Biochemist: The target is a Bacteroides protein containing a family C39 cysteine peptidase domain. Its site mixes greasy side chains, charges and exposed strand backbone, so a binder must cover nonpolar surface without stranding polar groups.

The target sequence is: MKSNIFTVFLDNAKLKYTGFSYKYYEEHPYKYSMLGLSMMLNDYGIANKGVRTQTKDEAVKELVPPYIAHINHDFVNVYGKTDEKIFYIWRGVDIKSTYNEFVKVWDGIALIAEPDETPENLIMERIRGKIYGIQGYK

The starting minibinder, our first baseline, is: LNKKLFEEAFVLGSDYVEEDGDEYDIYFFLLEDGSPEIDLTINGELFIFNDIDDFLEKVKKKPKVYKVSKRLAKEFEEQVEYYKSQ

Computed backbone of the complex, before any changes:
């Protein structure tokens, strides 16, 4: 199945979606920016915010996957963690890294989603209502 | 989320270096007093601007210093316009 950073996020968040979501990201004019990813999450009814930290060692332990992190001029899907390791997907590659390795490459910027405000039913309805990608079309 | 650990931020552009491009990130931050800050990292160098207008003016005036193409500057301007329309 084809995937991108947006559909991988939906998978990691255990949300239902259709093949439309792949095309929606691929055709989005701002797909390569965090603002664009935030707009896509908003269109799907997923509350989110962009954040920065100066204290990466503490922040990486505080953040709850799934979220999107800015690493090496790119975005990755952080999808899990243990007491010792953090798990993320970079360009389709599954990486299981120590926290020390992660904070060396992470610039402290992330897009945080609030999943408890994103019922699966609402996502499907928003996708159907967004056939042409216009939020608030009604 | 712990507000002492995190502050509002966005990345307005990021380009991964493959073989022929400049490596850049441009950051937009809202400081605690509500004022903006634009940070550009390009090819290992950091530049800080007071706002998007300051950024656009300086990158147009000194393209050899900041190495931001006309295309890239236009893309950032379009994103800022979109952000303001929210």

Structural biologist: All structures and binding changes here are predicted, not measured.

Biochemist: Binder A9, in a loop, makes a backbone hydrogen bond with target G50 and rests against V51 and R52. Should A9Y bind worse?

Structural biologist: Yes, far worse by prediction. No reliable pose emerges, perhaps because the ring cannot fit beside the paired backbones.

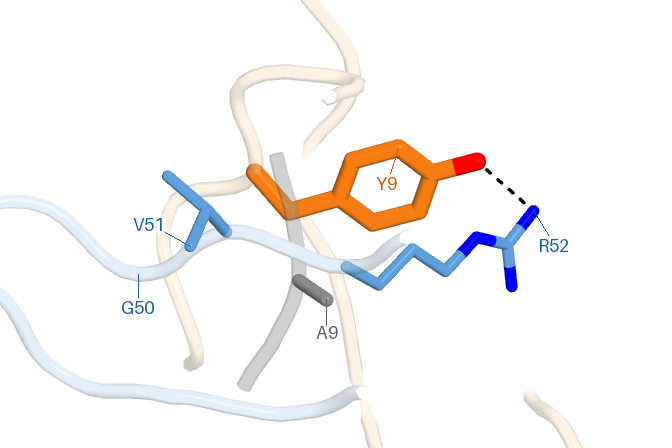
A9Y near target G50, V51 and R52, with the old side chain gray, the new orange and the target blue. Each close-up shows one of several predicted models, with close polar atoms joined by dashes; the text follows the consensus of the predictions, so the two can differ.

Biochemist: Is A9I, at that same spot, harmful or helpful?

Structural biologist: Harmful, in the model. Isoleucine keeps the G50 bond and adds target M34 and I109, so contacts don't explain the loss. Its branched bulk may strain the loop.

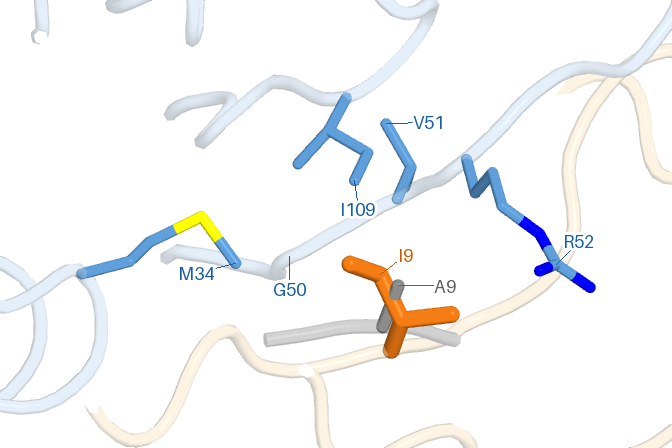
A9I with target M34, G50, V51, R52 and I109.

Biochemist: Y16, on the binder's first strand, grazes target H73 and R91. Is Y16F worth keeping?

Structural biologist: Not especially; predicted binding barely changes. Phenylalanine makes no lasting contact, and the hydroxyl seems dispensable.

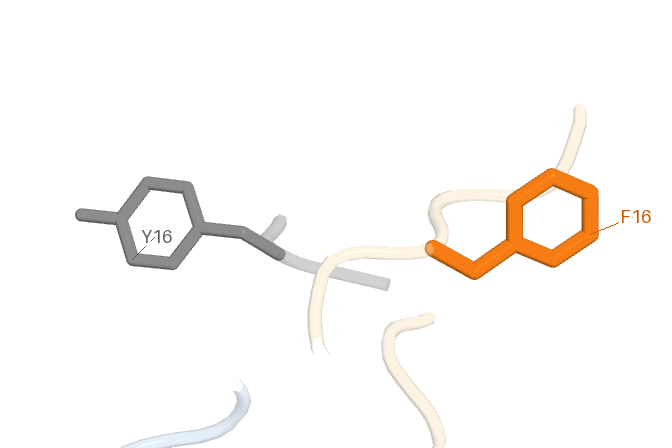
Y16F, with the old binder laid onto the new pose.

Biochemist: Binder loop residue E7 pairs backbones with target R52 and leans on it. Does E7D make a better or worse binder?

Structural biologist: Neither; it is modelled as comparable. Aspartate loses the packing but preserves the backbone bond and charge, which may suffice.

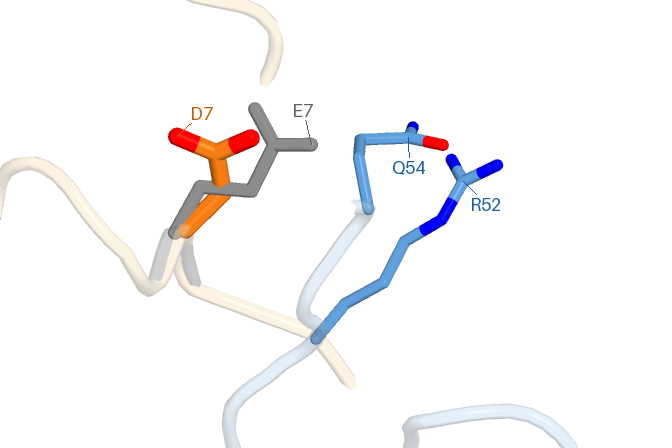
E7D with target R52 and Q54.

Biochemist: Y27, on the binder's second strand, touches target H70 and I109 and hydrogen-bonds to D107. How would you classify Y27W?

Structural biologist: Neutral for predicted affinity. Tryptophan gives up D107 but adds M34 and F75, while binder E37 gains a salt bridge to R52. The changes plausibly cancel.

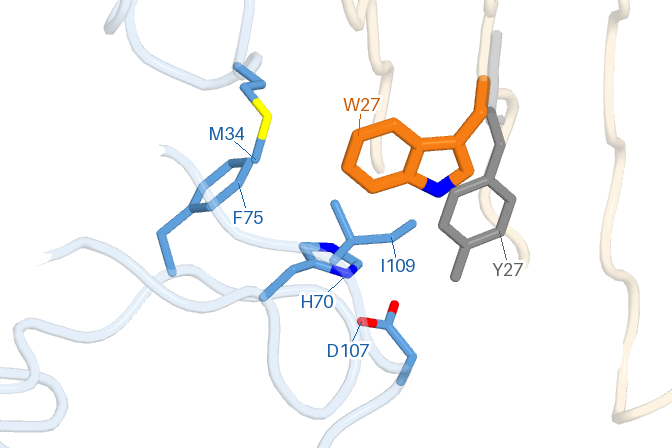
Y27W with target M34, H70, F75, D107 and I109.

Biochemist: Back at A9, bonded to target G50, would A9P strengthen binding?

Structural biologist: No, it is expected to weaken greatly, with no convincing pose. Proline lacks an amide hydrogen and constrains the backbone, probably spoiling the pairing.

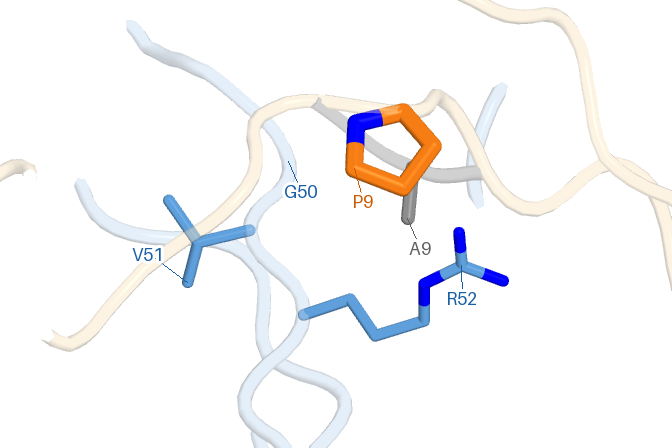
A9P with target G50, V51 and R52.

Biochemist: T41, on the binder's third strand, has no persistent target contact. Should T41N bind worse?

Structural biologist: No, about the same by prediction. Asparagine finds no partner either, so the baseline is still the starting design.

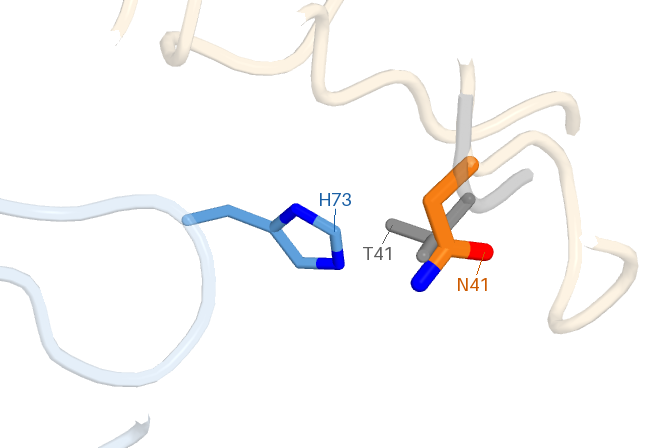
T41N with target H73.

Biochemist: Besides Y27's contacts at target H70, D107 and I109, binder helix residue Q79 touches Y30 and hydrogen-bonds to S33, and Y82 meets M39. Are Y27A, Q79N and Y82F together harmful or helpful?

Structural biologist: Harmful, as computed, and the pose is uncertain. Removing a ring and shortening an amide could loosen separate patches, but no single replacement can be blamed.

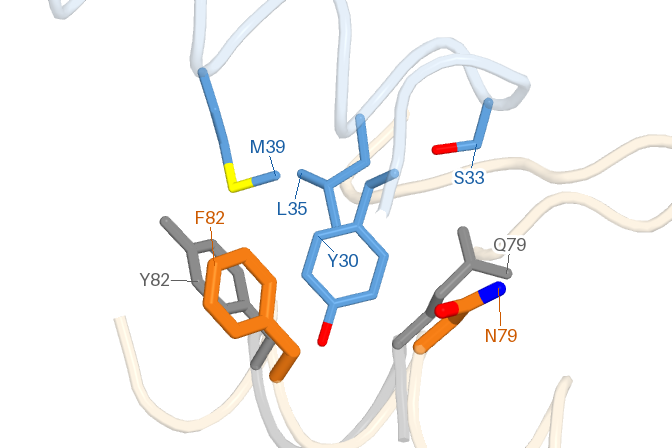
Q79N and Y82F, laid onto the earlier pose, with target Y30, S33, L35 and M39.

Biochemist: D25, on the binder's second strand, touches and hydrogen-bonds to target H70 and H73. Is D25E worth keeping?

Structural biologist: Yes, predicted binding improves, and it becomes the baseline. Glutamate only packs against H73, and binder Y27 leaves H70. However, binder A9 gains a backbone bond to V51, L1 reaches V51, and E8 meets K49. The longer side chain may let the loop seat better.

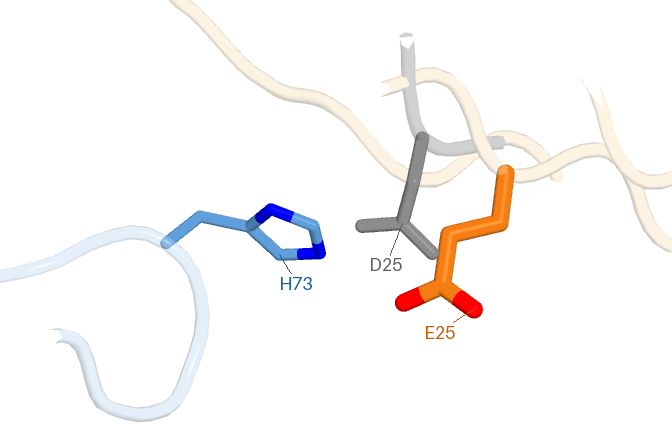
D25E with target H73, the old binder laid onto the new pose.

Biochemist: Binder loop residue E8 now lies against target K49. Does E8R make a better or worse binder?

Structural biologist: A much worse one in the model, without a dependable pose. A positive charge beside lysine is probably repelled.

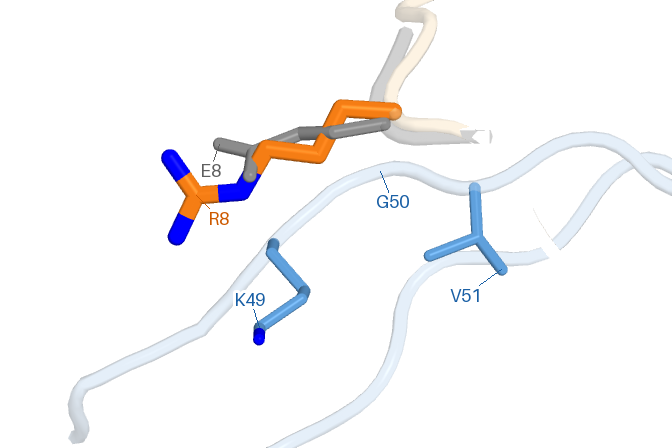
E8R with target K49, G50 and V51.

Biochemist: Binder Y16 now rests on target H73. How would you classify Y16W?

Structural biologist: Strongly detrimental, by prediction. Tryptophan holds no steady contact, binder L1 shifts from V51 to I112, A9 loses its V51 bond, and F10 leaves S38. Since phenylalanine was tolerated earlier, the larger ring may be displacing the binder.

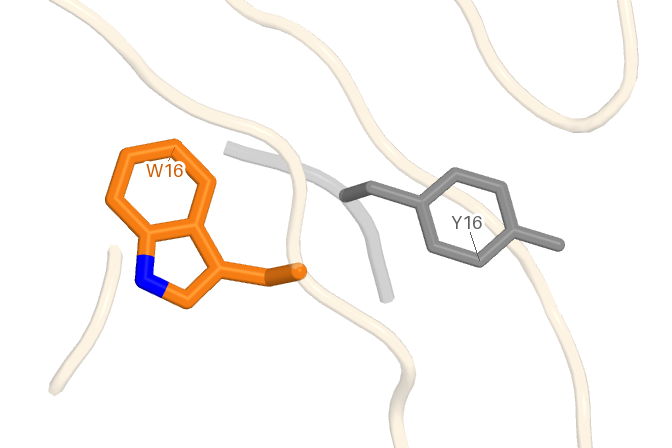
Y16W, with the old binder laid onto the new pose.

Biochemist: On the binder's sheet, Y27 contacts target H73, D107 and I109, F29 covers R52 and I109, and E37 forms a salt bridge with R52. Would Y27E, F29A and E37M together strengthen binding?

Structural biologist: No, it should weaken sharply; the prediction settles on no pose. Lost aromatic cover, a lost salt bridge and an acid near D107 could each contribute.

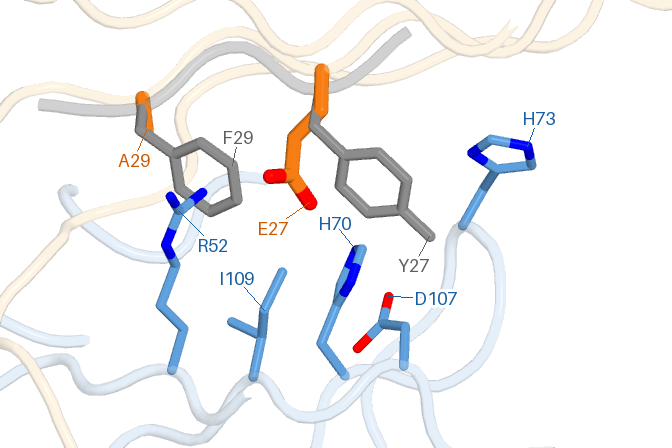
Y27E and F29A with target R52, H70, H73, D107 and I109.

Biochemist: Binder loop residue L5 bonds through its backbone to target T53 and touches E58 and E62. I48, on the fourth strand, has no steady contact, and Y82 meets Y30 and M39. Should L5I, I48V and Y82F together bind worse?

Structural biologist: No, they are predicted to bind better, and all three enter the baseline. I5 keeps T53 and E58 and trades E62 for A59, while binder F6 picks up E62. V48 and F82 make no steady contact, and binder V11 and Y83 lose F75 and L35, respectively. The loop may fit better, but no replacement is isolated.

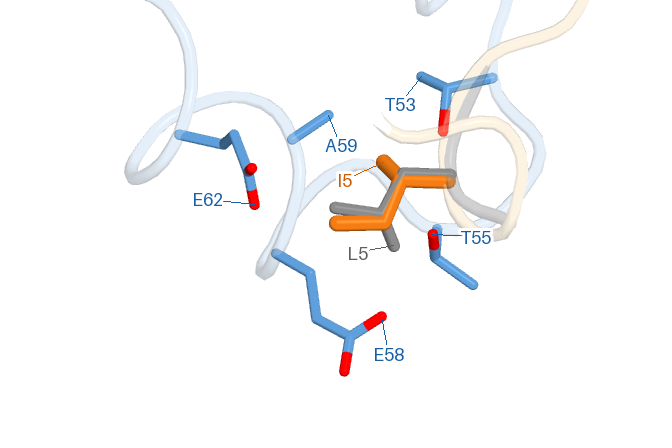
L5I with target T53, T55, E58, A59 and E62.

Biochemist: Binder E8 now forms a salt bridge with target K49. Is E8K harmful or helpful?

Structural biologist: Very harmful, in the model. Lysine only brushes G50 and V51. As with arginine, charge repulsion is the likely cause.

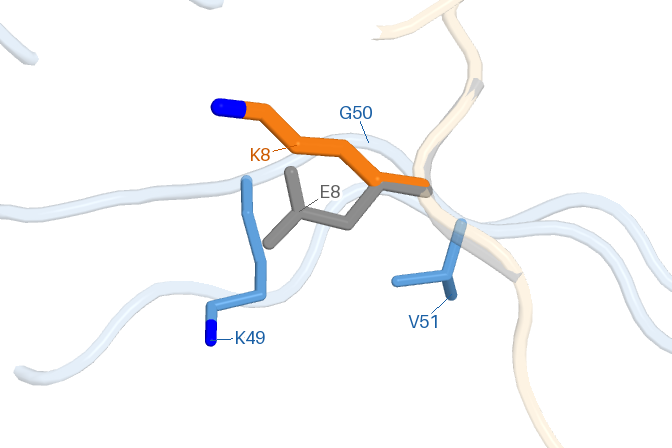
E8K with target K49, G50 and V51.

Biochemist: Binder E7 and E37 both form salt bridges with target R52, and E25 hydrogen-bonds to H73. Are E7R, E25G and E37K, taken together, worth keeping?

Structural biologist: No, predicted binding falls steeply, leaving no trustworthy pose. Positive charges around R52 probably repel it, and glycine may destabilize the strand, though their shares are unknown.

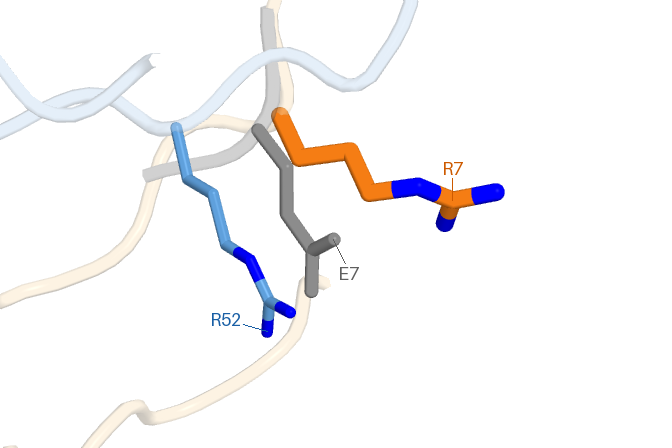
E7R with target R52.

Biochemist: Binder I5 bonds through its backbone to target T53 and sits against E58 and A59. Does I5T make a better or worse binder?

Structural biologist: A better one, as computed, and the new baseline. Threonine leaves E58, keeps T53 and A59, and hydrogen-bonds to E62. Elsewhere, binder D39 gains a salt bridge to R52, Q79 meets Y30, and L1 moves from V51 to I112. A hydroxyl beside a methyl plausibly suits this partly acidic, partly nonpolar spot.

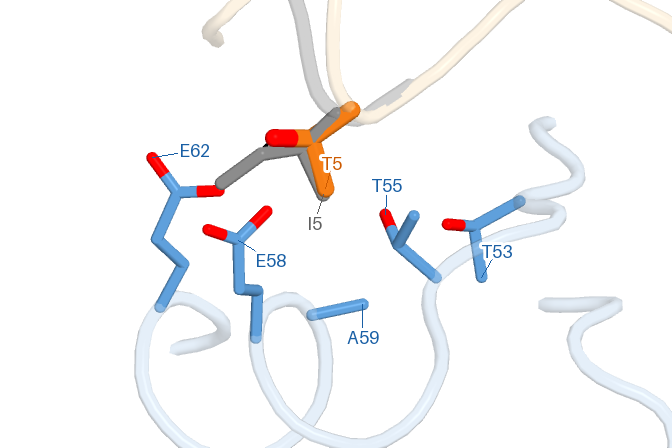
I5T with target T53, T55, E58, A59 and E62.

Biochemist: In this baseline, binder F82 touches target Y30 and M39. How would you classify F82Y?

Structural biologist: Neutral, by prediction. Tyrosine keeps both and adds P29, so either ring seems adequate. F82 stays.

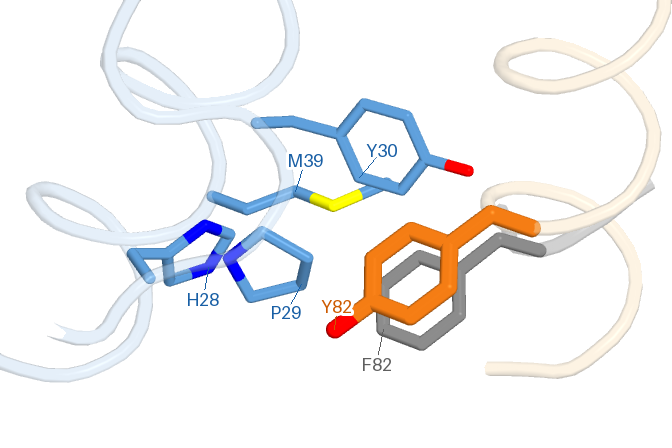
F82Y with target H28, P29, Y30 and M39.

Biochemist: E77, on the binder's second helix, has no lasting target contact. Would E77K strengthen binding?

Structural biologist: No, it is expected to stay about the same. Lysine also makes no contact, which is probably why this charge reversal is tolerated.

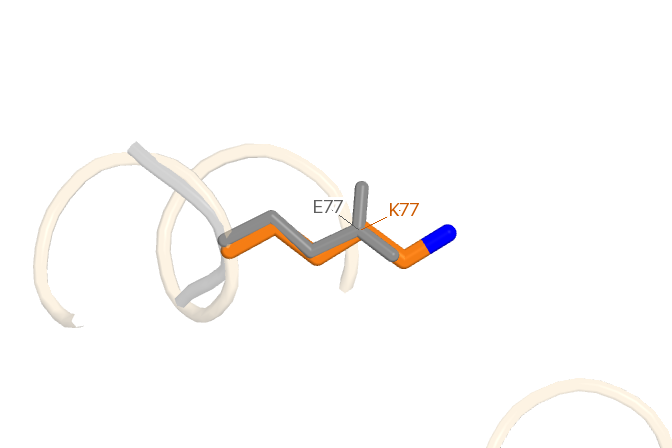
E77K, with no target residue close enough to draw.

Biochemist: Binder E8 touches target K49, A9 pairs with the G50 and V51 backbone, and L31, on the second strand, skims R52. Should E8N, A9T and L31E together bind worse?

Structural biologist: Yes, far worse by prediction, with no credible pose. Losing the acid at position 8 and enlarging position 9 echo earlier losses, but the effects cannot be separated.

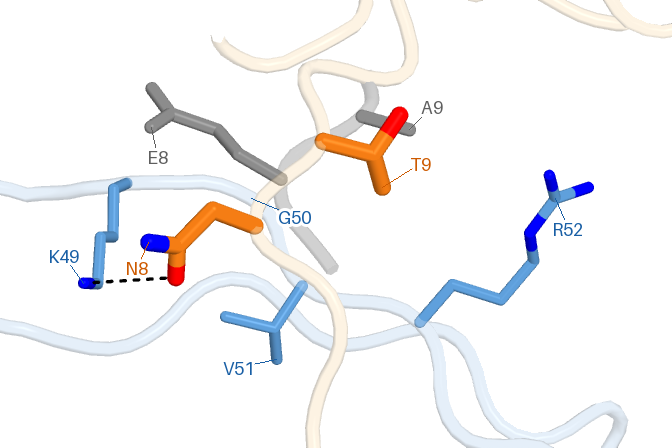
A9T and E8N with target K49, G50, V51 and R52.

Biochemist: Which design is best overall?

Structural biologist: The one carrying L5T, D25E, I48V and Y82F relative to the start. It is predicted to bind far better, with a confidently modelled interface.

Its sequence is: LNKKTFEEAFVLGSDYVEEDGDEYEIYFFLLEDGSPEIDLTINGELFVFNDIDDFLEKVKKKPKVYKVSKRLAKEFEEQVEFYKSQ

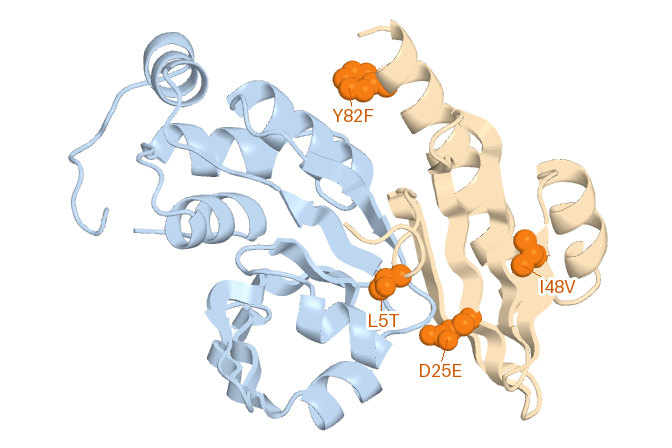
The final complex, with the target pale blue, the binder pale orange and side chains differing from the start as orange spheres.

Biochemist: What does this target want from a binder?

Structural biologist: The predictions favor a loop whose backbone pairs with target G50 through T53, with threonine at binder position 5 and alanine at 9. They favor acids facing target K49 and R52, as binder E7, E8, E37 and D39 do, and glutamate over aspartate at 25. Aromatics at 27 and 29 cover target I109, and either phenylalanine or tyrosine serves at 82. Binder F6, F10 and V11 supply further nonpolar packing, though they were never varied.

The predictions argue against positive charge near target K49 and probably R52, proline or larger side chains at binder position 9, and tryptophan at 16. Added contacts alone do not ensure better predicted binding.